# Shaping an antibody interface against a BrnT family toxin

The starting design is an antibody Fv modelled against a BrnT family toxin from Rhodobacterales. Its first two VH loops rest on the target's strands, CDR-H3 reaches from those strands to a helix near the C-terminus, and VL meets that helix and the tail beyond it.

Target sequence: MRFSWDEAKREAVLAKHGIDFVDILPMFAGRLLVIPSHRDEPRWLAIGMVDGLEYAVVFTRRGDELRLISARRAKRNERRHYHAHEP

Starting design: VH: QVQLVQSGPEVKKPGASVKVSCKASGYTFEDYYLSWVRQAPGQGLEWLGWIFPLLGLINYAQKFQGRVTMTTDTSTSTASMELRSLRSDDTAVYYCARQIYLILDEENGDYADFFDPWGQGTLVTVSS VL: DIQMTQSPVSLSASVGDRVTITCRASQSIYKELNWYQQKPGRAPKLLIYYASKLQTGGPSRFSGRGSETEFSLTISSLQPEDFATYYCQQGWSTPYTFGQGTKLEIK

The two are predicted to dock like this:
């Protein structure tokens, strides 16, 4: 799986949420709950775990790549949904 | 118009396998979950699992774990469900259904999740 | 697994009647409850999602309400085309589960 992002956005997200896109990538190797987010263009909210903590990542698709748009800690209801949809 | 068109009826003997296909049109196939649900004659509805083609994510209902395989072919917008080691109580109409997640309140993280539309169904009969 | 129990199993009613079907969950599912209509020989069709939200284009005589464990579907004035079986379904957790169905017959 290949990832990309805008470097200025990476810096902004790190400043705002304390999360570096590079450090969140392992989330995509584990179990995910993905929710389509209908906007002017297709976007998705991925909910998953890194080091025992739940994160929410907004991404879009660019060719073969997943392009990260934003990352934050998962909200209470997002964590509930994530754990309620385990195999 | 969103459509899910399924393969034709199947008659199988116990111990065999069956593969049911579901061809999607009218939407971007890989962007949505697709679920399989069955209905035994005169009975209610039973969910078998979902697949999310974009990322290859799969969730099988525990009851079917080990007997069911769900796959997709994004080049043909086709989902397939294979059920192995068939028994007579697997006789049912098998439906594919597009699964919609809808964001209701981003601030609270409230989402709705439902099936729309459904395929026309595929009767699978298992008899000796 | 969350068990969904519908009541009644079947009922007969006349055109113009107000009909209410109930659905009970074995644990709280907040408002993550959907209603489907299924006519004989046909696939189920979404009517209501998130307990009370009518699917786009659905007849306004259908309404849903409830939260947590107790839910209902009401038809305010029964029409001949409403002859069908109705299923509730929880979307709270996998495996998704359905009520056993309520068969509505028109007198």

Binder residues are marked VH or VL, and all others belong to the target. Numbering runs sequentially along each chain. None of these antibodies has been made or assayed, so every structure and outcome is a prediction. Each step edits the reference, meaning the best design so far.

## The target's tail and strand edge

Q: What does VH Asn59→Ser + VL Thr94→Asp do to the starting design?

A: The pair is predicted to diminish binding sharply. In the reference, VH Asn59 hydrogen-bonds to the His85 backbone and rests against Pro87, while VL Thr94 lies against His85 and bonds to the backbones of Ala84 and Glu86. The variant cannot be placed reliably. Disturbing these backbone bonds may be the cause, but neither edit can be blamed alone.

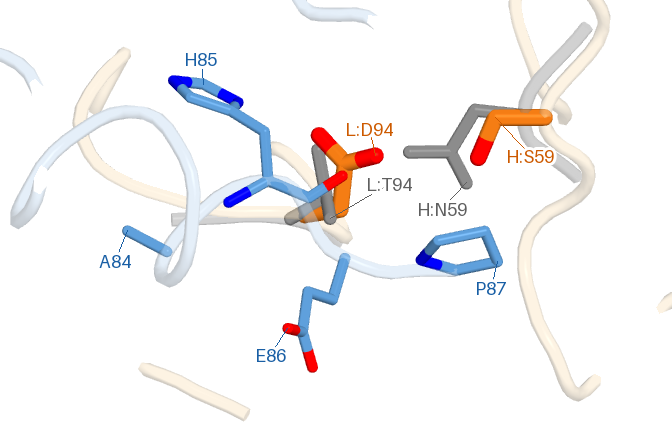
VH Asn59→Ser + VL Thr94→Asp, with old side chains gray, new ones orange, and target Ala84, His85, Glu86 and Pro87 blue. Here and below, any dashes link polar atoms that lie close in one sampled model; the description keeps to bonds found in a majority of the models.

Q: How does VL Gly91→Ser, in CDR-L3, fare?

A: It scores above the reference and is carried forward. Both residues only graze His85, so direct contact does not explain the gain. Elsewhere, VH Leu57 now meets Val34 and VH Ile103 meets Ile35, which may reflect a small shift in seating.

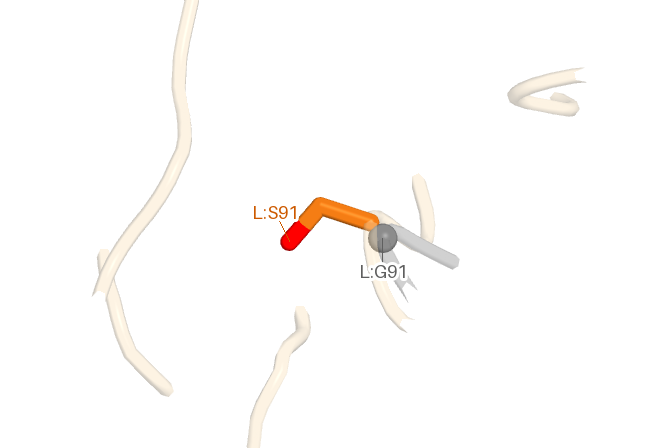
VL Gly91→Ser, with no target residue near enough to draw.

Q: What follows from VH Tyr33→Leu, in CDR-H1?

A: The design is far less likely to bind, by the model. The tyrosine lies against Val34 and hydrogen-bonds to its backbone, whereas the leucine variant has no dependable pose. Leucine is hydrophobic but lacks the ring and hydroxyl that this strand seems to favor.

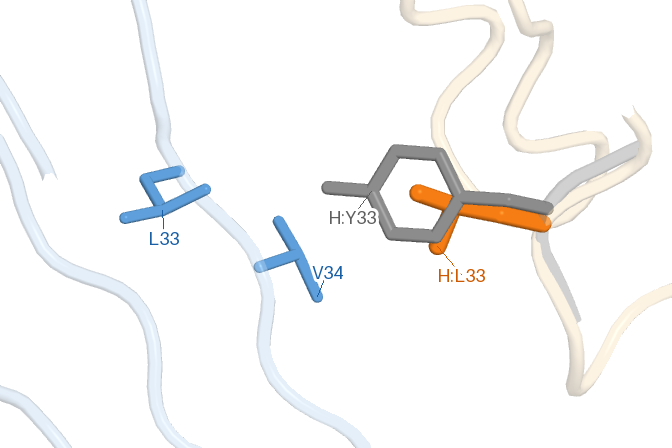
VH Tyr33→Leu beside target Leu33 and Val34.

## Between the helix and the strands

Q: What is the effect of VL Glu32→Asn, in CDR-L1?

A: Predicted affinity is about the same, and the reference stands. The glutamate forms a salt bridge with Arg80 and a hydrogen bond with His81, while asparagine merely brushes His81. Those polar bonds apparently add little, perhaps because water competes for them.

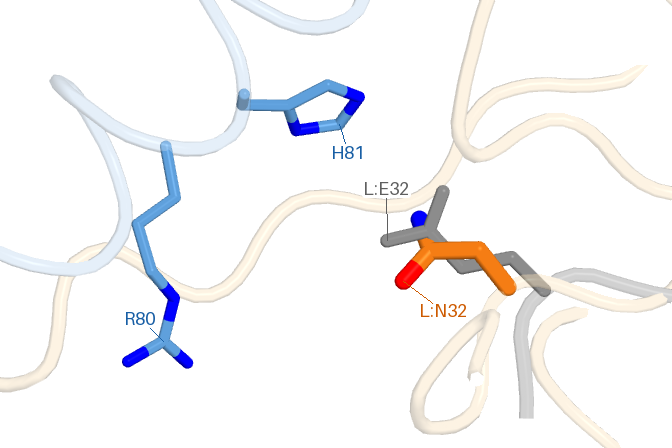
VL Glu32→Asn beside target Arg80 and His81.

Q: What about VH Tyr111→Phe + VL Glu32→Asn?

A: This combination outperforms the reference in silico, and both edits are kept. In the reference, VH Tyr111 of CDR-H3 contacts Ile35 and His81. Phenylalanine retains those and adds Leu45, Ile47 and Glu78. The VL edit again gives up its polar bonds, while VL Trp92 gains contact with His81 and Ala84. Since the VL edit alone is neutral, phenylalanine probably drives the gain: without a hydroxyl, the ring may settle more easily among hydrophobic side chains.

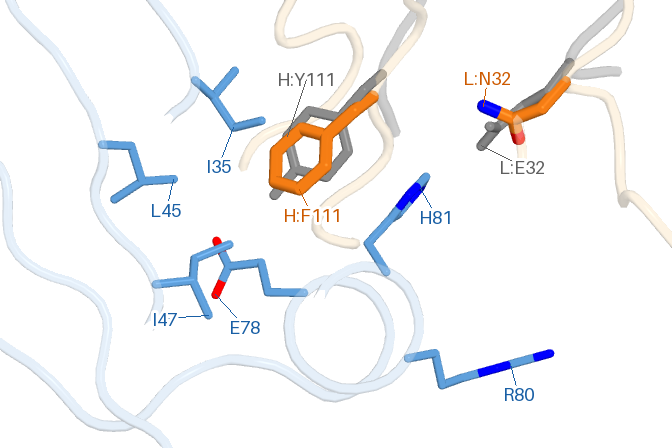
VH Tyr111→Phe + VL Glu32→Asn among target Ile35, Leu45, Ile47, Glu78, Arg80 and His81.

Q: How does VH Leu57→Phe, in CDR-H2, compare?

A: It scores below the reference. Leucine touches both Leu32 and Val34, but phenylalanine reaches only Leu32. A branched side chain may fit this patch better than a flat ring.

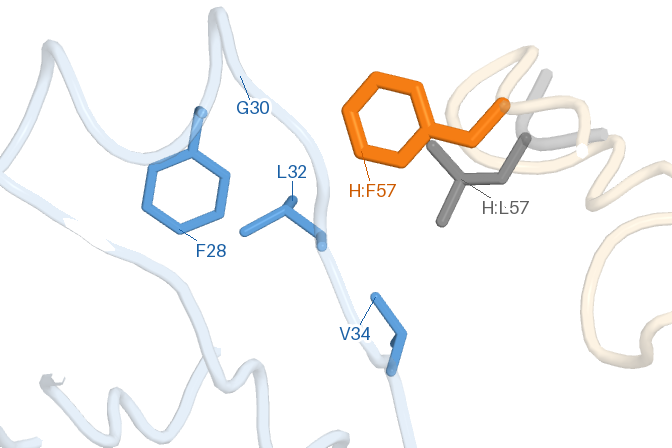
VH Leu57→Phe near target Phe28, Gly30, Leu32 and Val34.

Q: What happens with VH Leu104→Ile, in CDR-H3?

A: The edit is predicted to boost binding and joins the reference. Neither residue holds a steady contact with the target, so the contacts offer no explanation. Isoleucine's branching close to the backbone might influence the loop's shape.

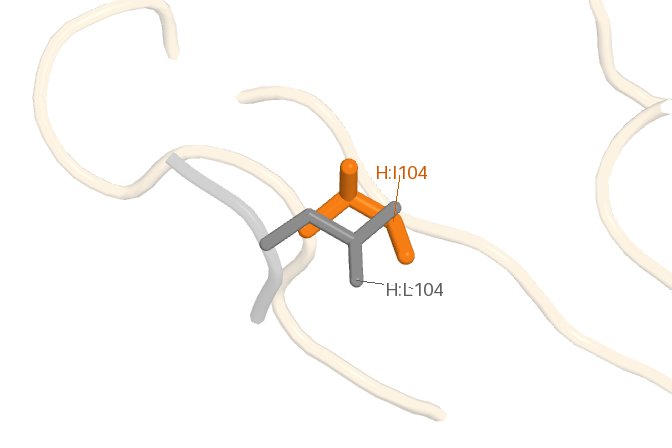
VH Leu104→Ile, with no target residue within drawing range.

Q: Where does VH Gly109→Asp + VH Phe111→Tyr lead?

A: Predicted affinity is lower. Where glycine hardly meets the target, aspartate forms a salt bridge with Lys75 but also sits near the like-charged Glu78. Tyrosine hydrogen-bonds to Glu78 yet loses Leu45 and Ile47, and the loop's backbone bonds to Lys75 disappear. Repulsion and poorer packing could each outweigh the new polar bonds.

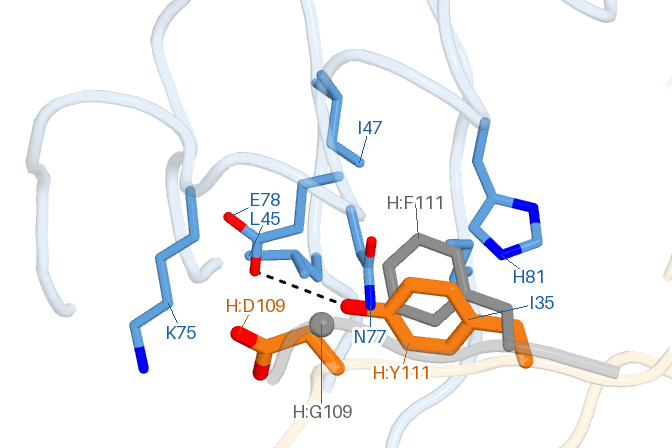
VH Gly109→Asp + VH Phe111→Tyr with target residues including Leu45, Ile47, Lys75 and Glu78.

## The strand face and the CDR-L3 rim

Q: What does VH Phe52→Ser do in CDR-H2?

A: It underperforms by a wide margin in silico. Phenylalanine presses against Val34, whereas serine makes no lasting target contact. Other contacts rearrange, but losing hydrophobic cover over Val34 is the likeliest cause.

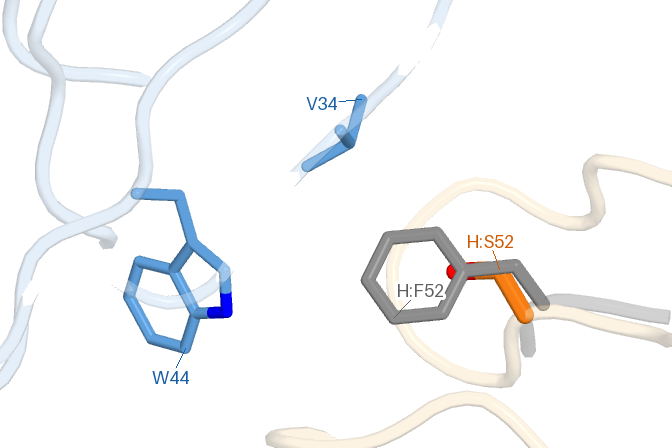
VH Phe52→Ser near target Val34 and Trp44.

Q: How does the design respond to VL Trp92→Gln?

A: It scores about level with the reference, so tryptophan stays. The large ring lies across Arg80, His81 and Ala84, which glutamine only skims. New contacts from VH Tyr101 to His81 and from VL Tyr30 to Arg80 may compensate.

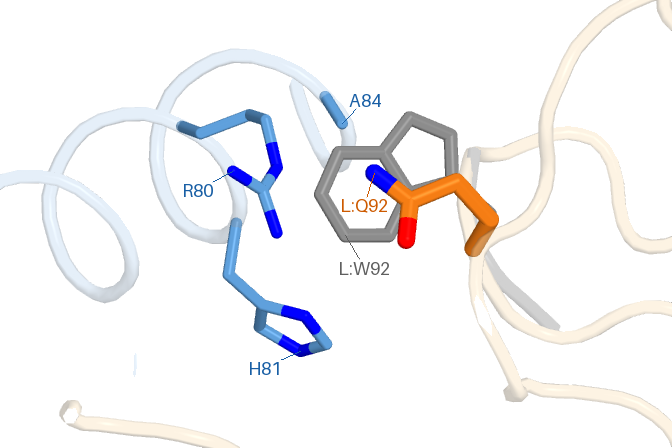
VL Trp92→Gln beside target Arg80, His81 and Ala84.

Q: What comes of VH Tyr33→Ile + VH Glu106→Tyr?

A: Predicted affinity is far lower. Isoleucine loses the bond to the Val34 backbone and scarcely reaches that residue. In CDR-H3, the new tyrosine trades a salt bridge with Arg39 for a hydrogen bond to Arg72, keeping the backbone bond to Lys75. The earlier leucine result casts suspicion on removing VH Tyr33, though this step cannot separate the edits.

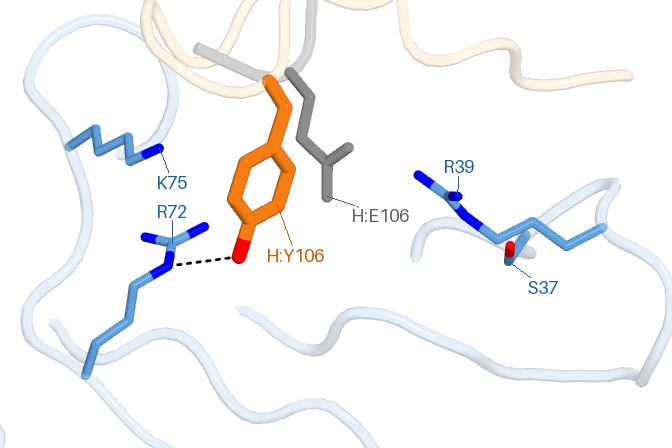
VH Glu106→Tyr among target Ser37, Arg39, Arg72 and Lys75.

Q: How does VL Ser93→Ala fare?

A: The design is about as likely to bind, by the model, and serine is retained. Alanine still sits against Ala84 but loses the hydrogen bond to its backbone. That bond seems dispensable, or is offset by a new one from the VL Trp92 backbone to His85.

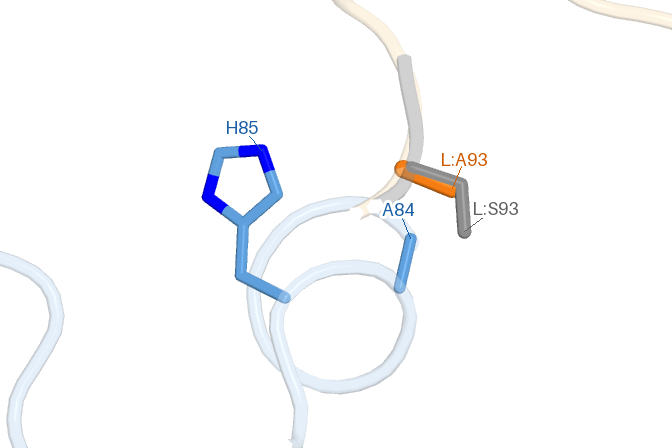
VL Ser93→Ala beside target Ala84 and His85.

## Around target Trp44 and the helix histidines

Q: What is the effect of VH Asp31→Tyr, in CDR-H1?

A: Predicted affinity is higher, and the variant becomes the reference. Aspartate contacts only Trp44, while tyrosine spans both Trp44 and Pro42. An aromatic side chain plausibly suits these two largely nonpolar rings better than a carboxylate does.

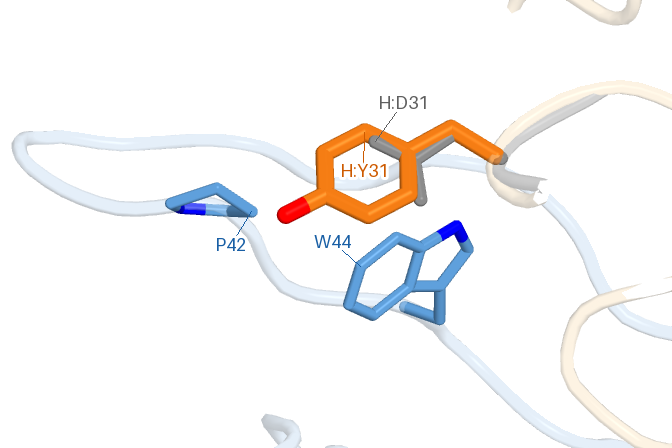
VH Asp31→Tyr beside target Pro42 and Trp44.

Q: What happens with VH Phe52→Tyr + VL Tyr96→Arg?

A: The pair roughly matches the reference in silico and is not adopted. The VH ring moves from Val34 to Pro36 and Trp44, hydrogen-bonding to the latter. In CDR-L3, arginine replaces packing against His85 with a hydrogen bond. Both edits may be neutral, or their effects may cancel.

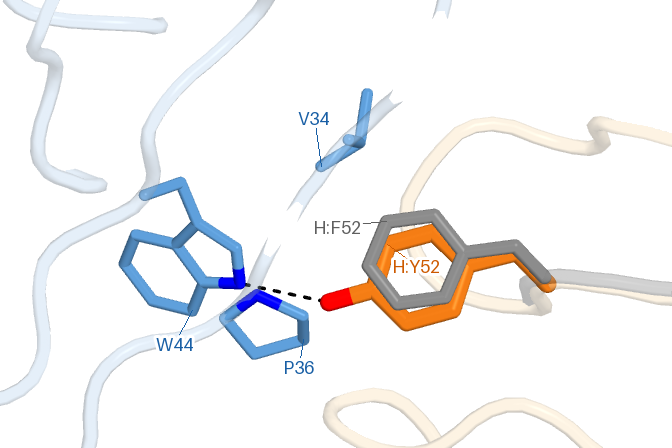
VH Phe52→Tyr near target Val34, Pro36 and Trp44.

Q: How does VL Asn32→Ser compare?

A: It is predicted to diminish binding. Both residues make only glancing contact with His81, although VH Asp110 switches its hydrogen bond from Asn77 to His81. The contacts do not clearly explain the drop.

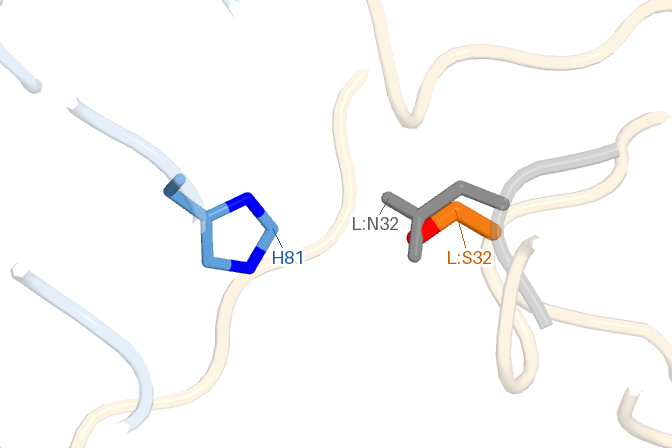
VL Asn32→Ser beside target His81.

Q: What follows from VH Leu55→Phe, in CDR-H2?

A: It scores below the reference. Leucine rests on Leu66, and phenylalanine adds Val34 and Phe59, but neighboring VH Leu54 loses its own contact with Phe59. The larger ring may crowd an already well-filled patch.

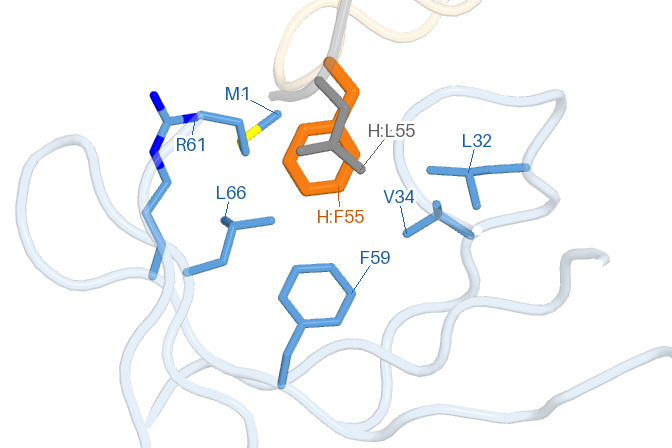
VH Leu55→Phe with target residues including Val34, Phe59 and Leu66.

## The whole interface

The best design carries VH Asp31→Tyr + VH Leu104→Ile + VH Tyr111→Phe + VL Glu32→Asn + VL Gly91→Ser. It far outperforms the start in silico, and its interface is confidently predicted.

Final design: VH: QVQLVQSGPEVKKPGASVKVSCKASGYTFEYYYLSWVRQAPGQGLEWLGWIFPLLGLINYAQKFQGRVTMTTDTSTSTASMELRSLRSDDTAVYYCARQIYLIIDEENGDFADFFDPWGQGTLVTVSS VL: DIQMTQSPVSLSASVGDRVTITCRASQSIYKNLNWYQQKPGRAPKLLIYYASKLQTGGPSRFSGRGSETEFSLTISSLQPEDFATYYCQQSWSTPYTFGQGTKLEIK

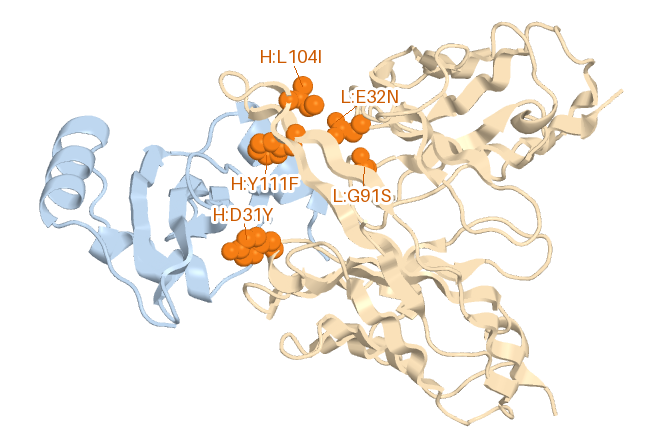
The final complex, with the target pale blue, the binder pale orange, and side chains that differ from the start as orange spheres.

The predictions favor well-fitted hydrophobic cover over the target's strands: tyrosine at VH 31 against Pro42 and Trp44, an aromatic ring at VH 52, leucines at VH 55 and 57, and phenylalanine at VH 111 among Ile35, Leu45 and Ile47. They also favor keeping hydrogen bonds to the target's backbone, from VH Tyr33 and from VH Asn59 and VL Thr94, the last two tested only together. VL Ser91 and VH Ile104 are preferred for less evident reasons.

The helix-facing rim is more tolerant, accepting glutamine at VL 92, alanine at VL 93, and glutamate or asparagine, though not serine, at VL 32. The predictions argue against removing the rings at VH 33 and 52, enlarging the leucines at VH 55 and 57 to phenylalanine, or pairing aspartate at VH 109 with tyrosine at VH 111.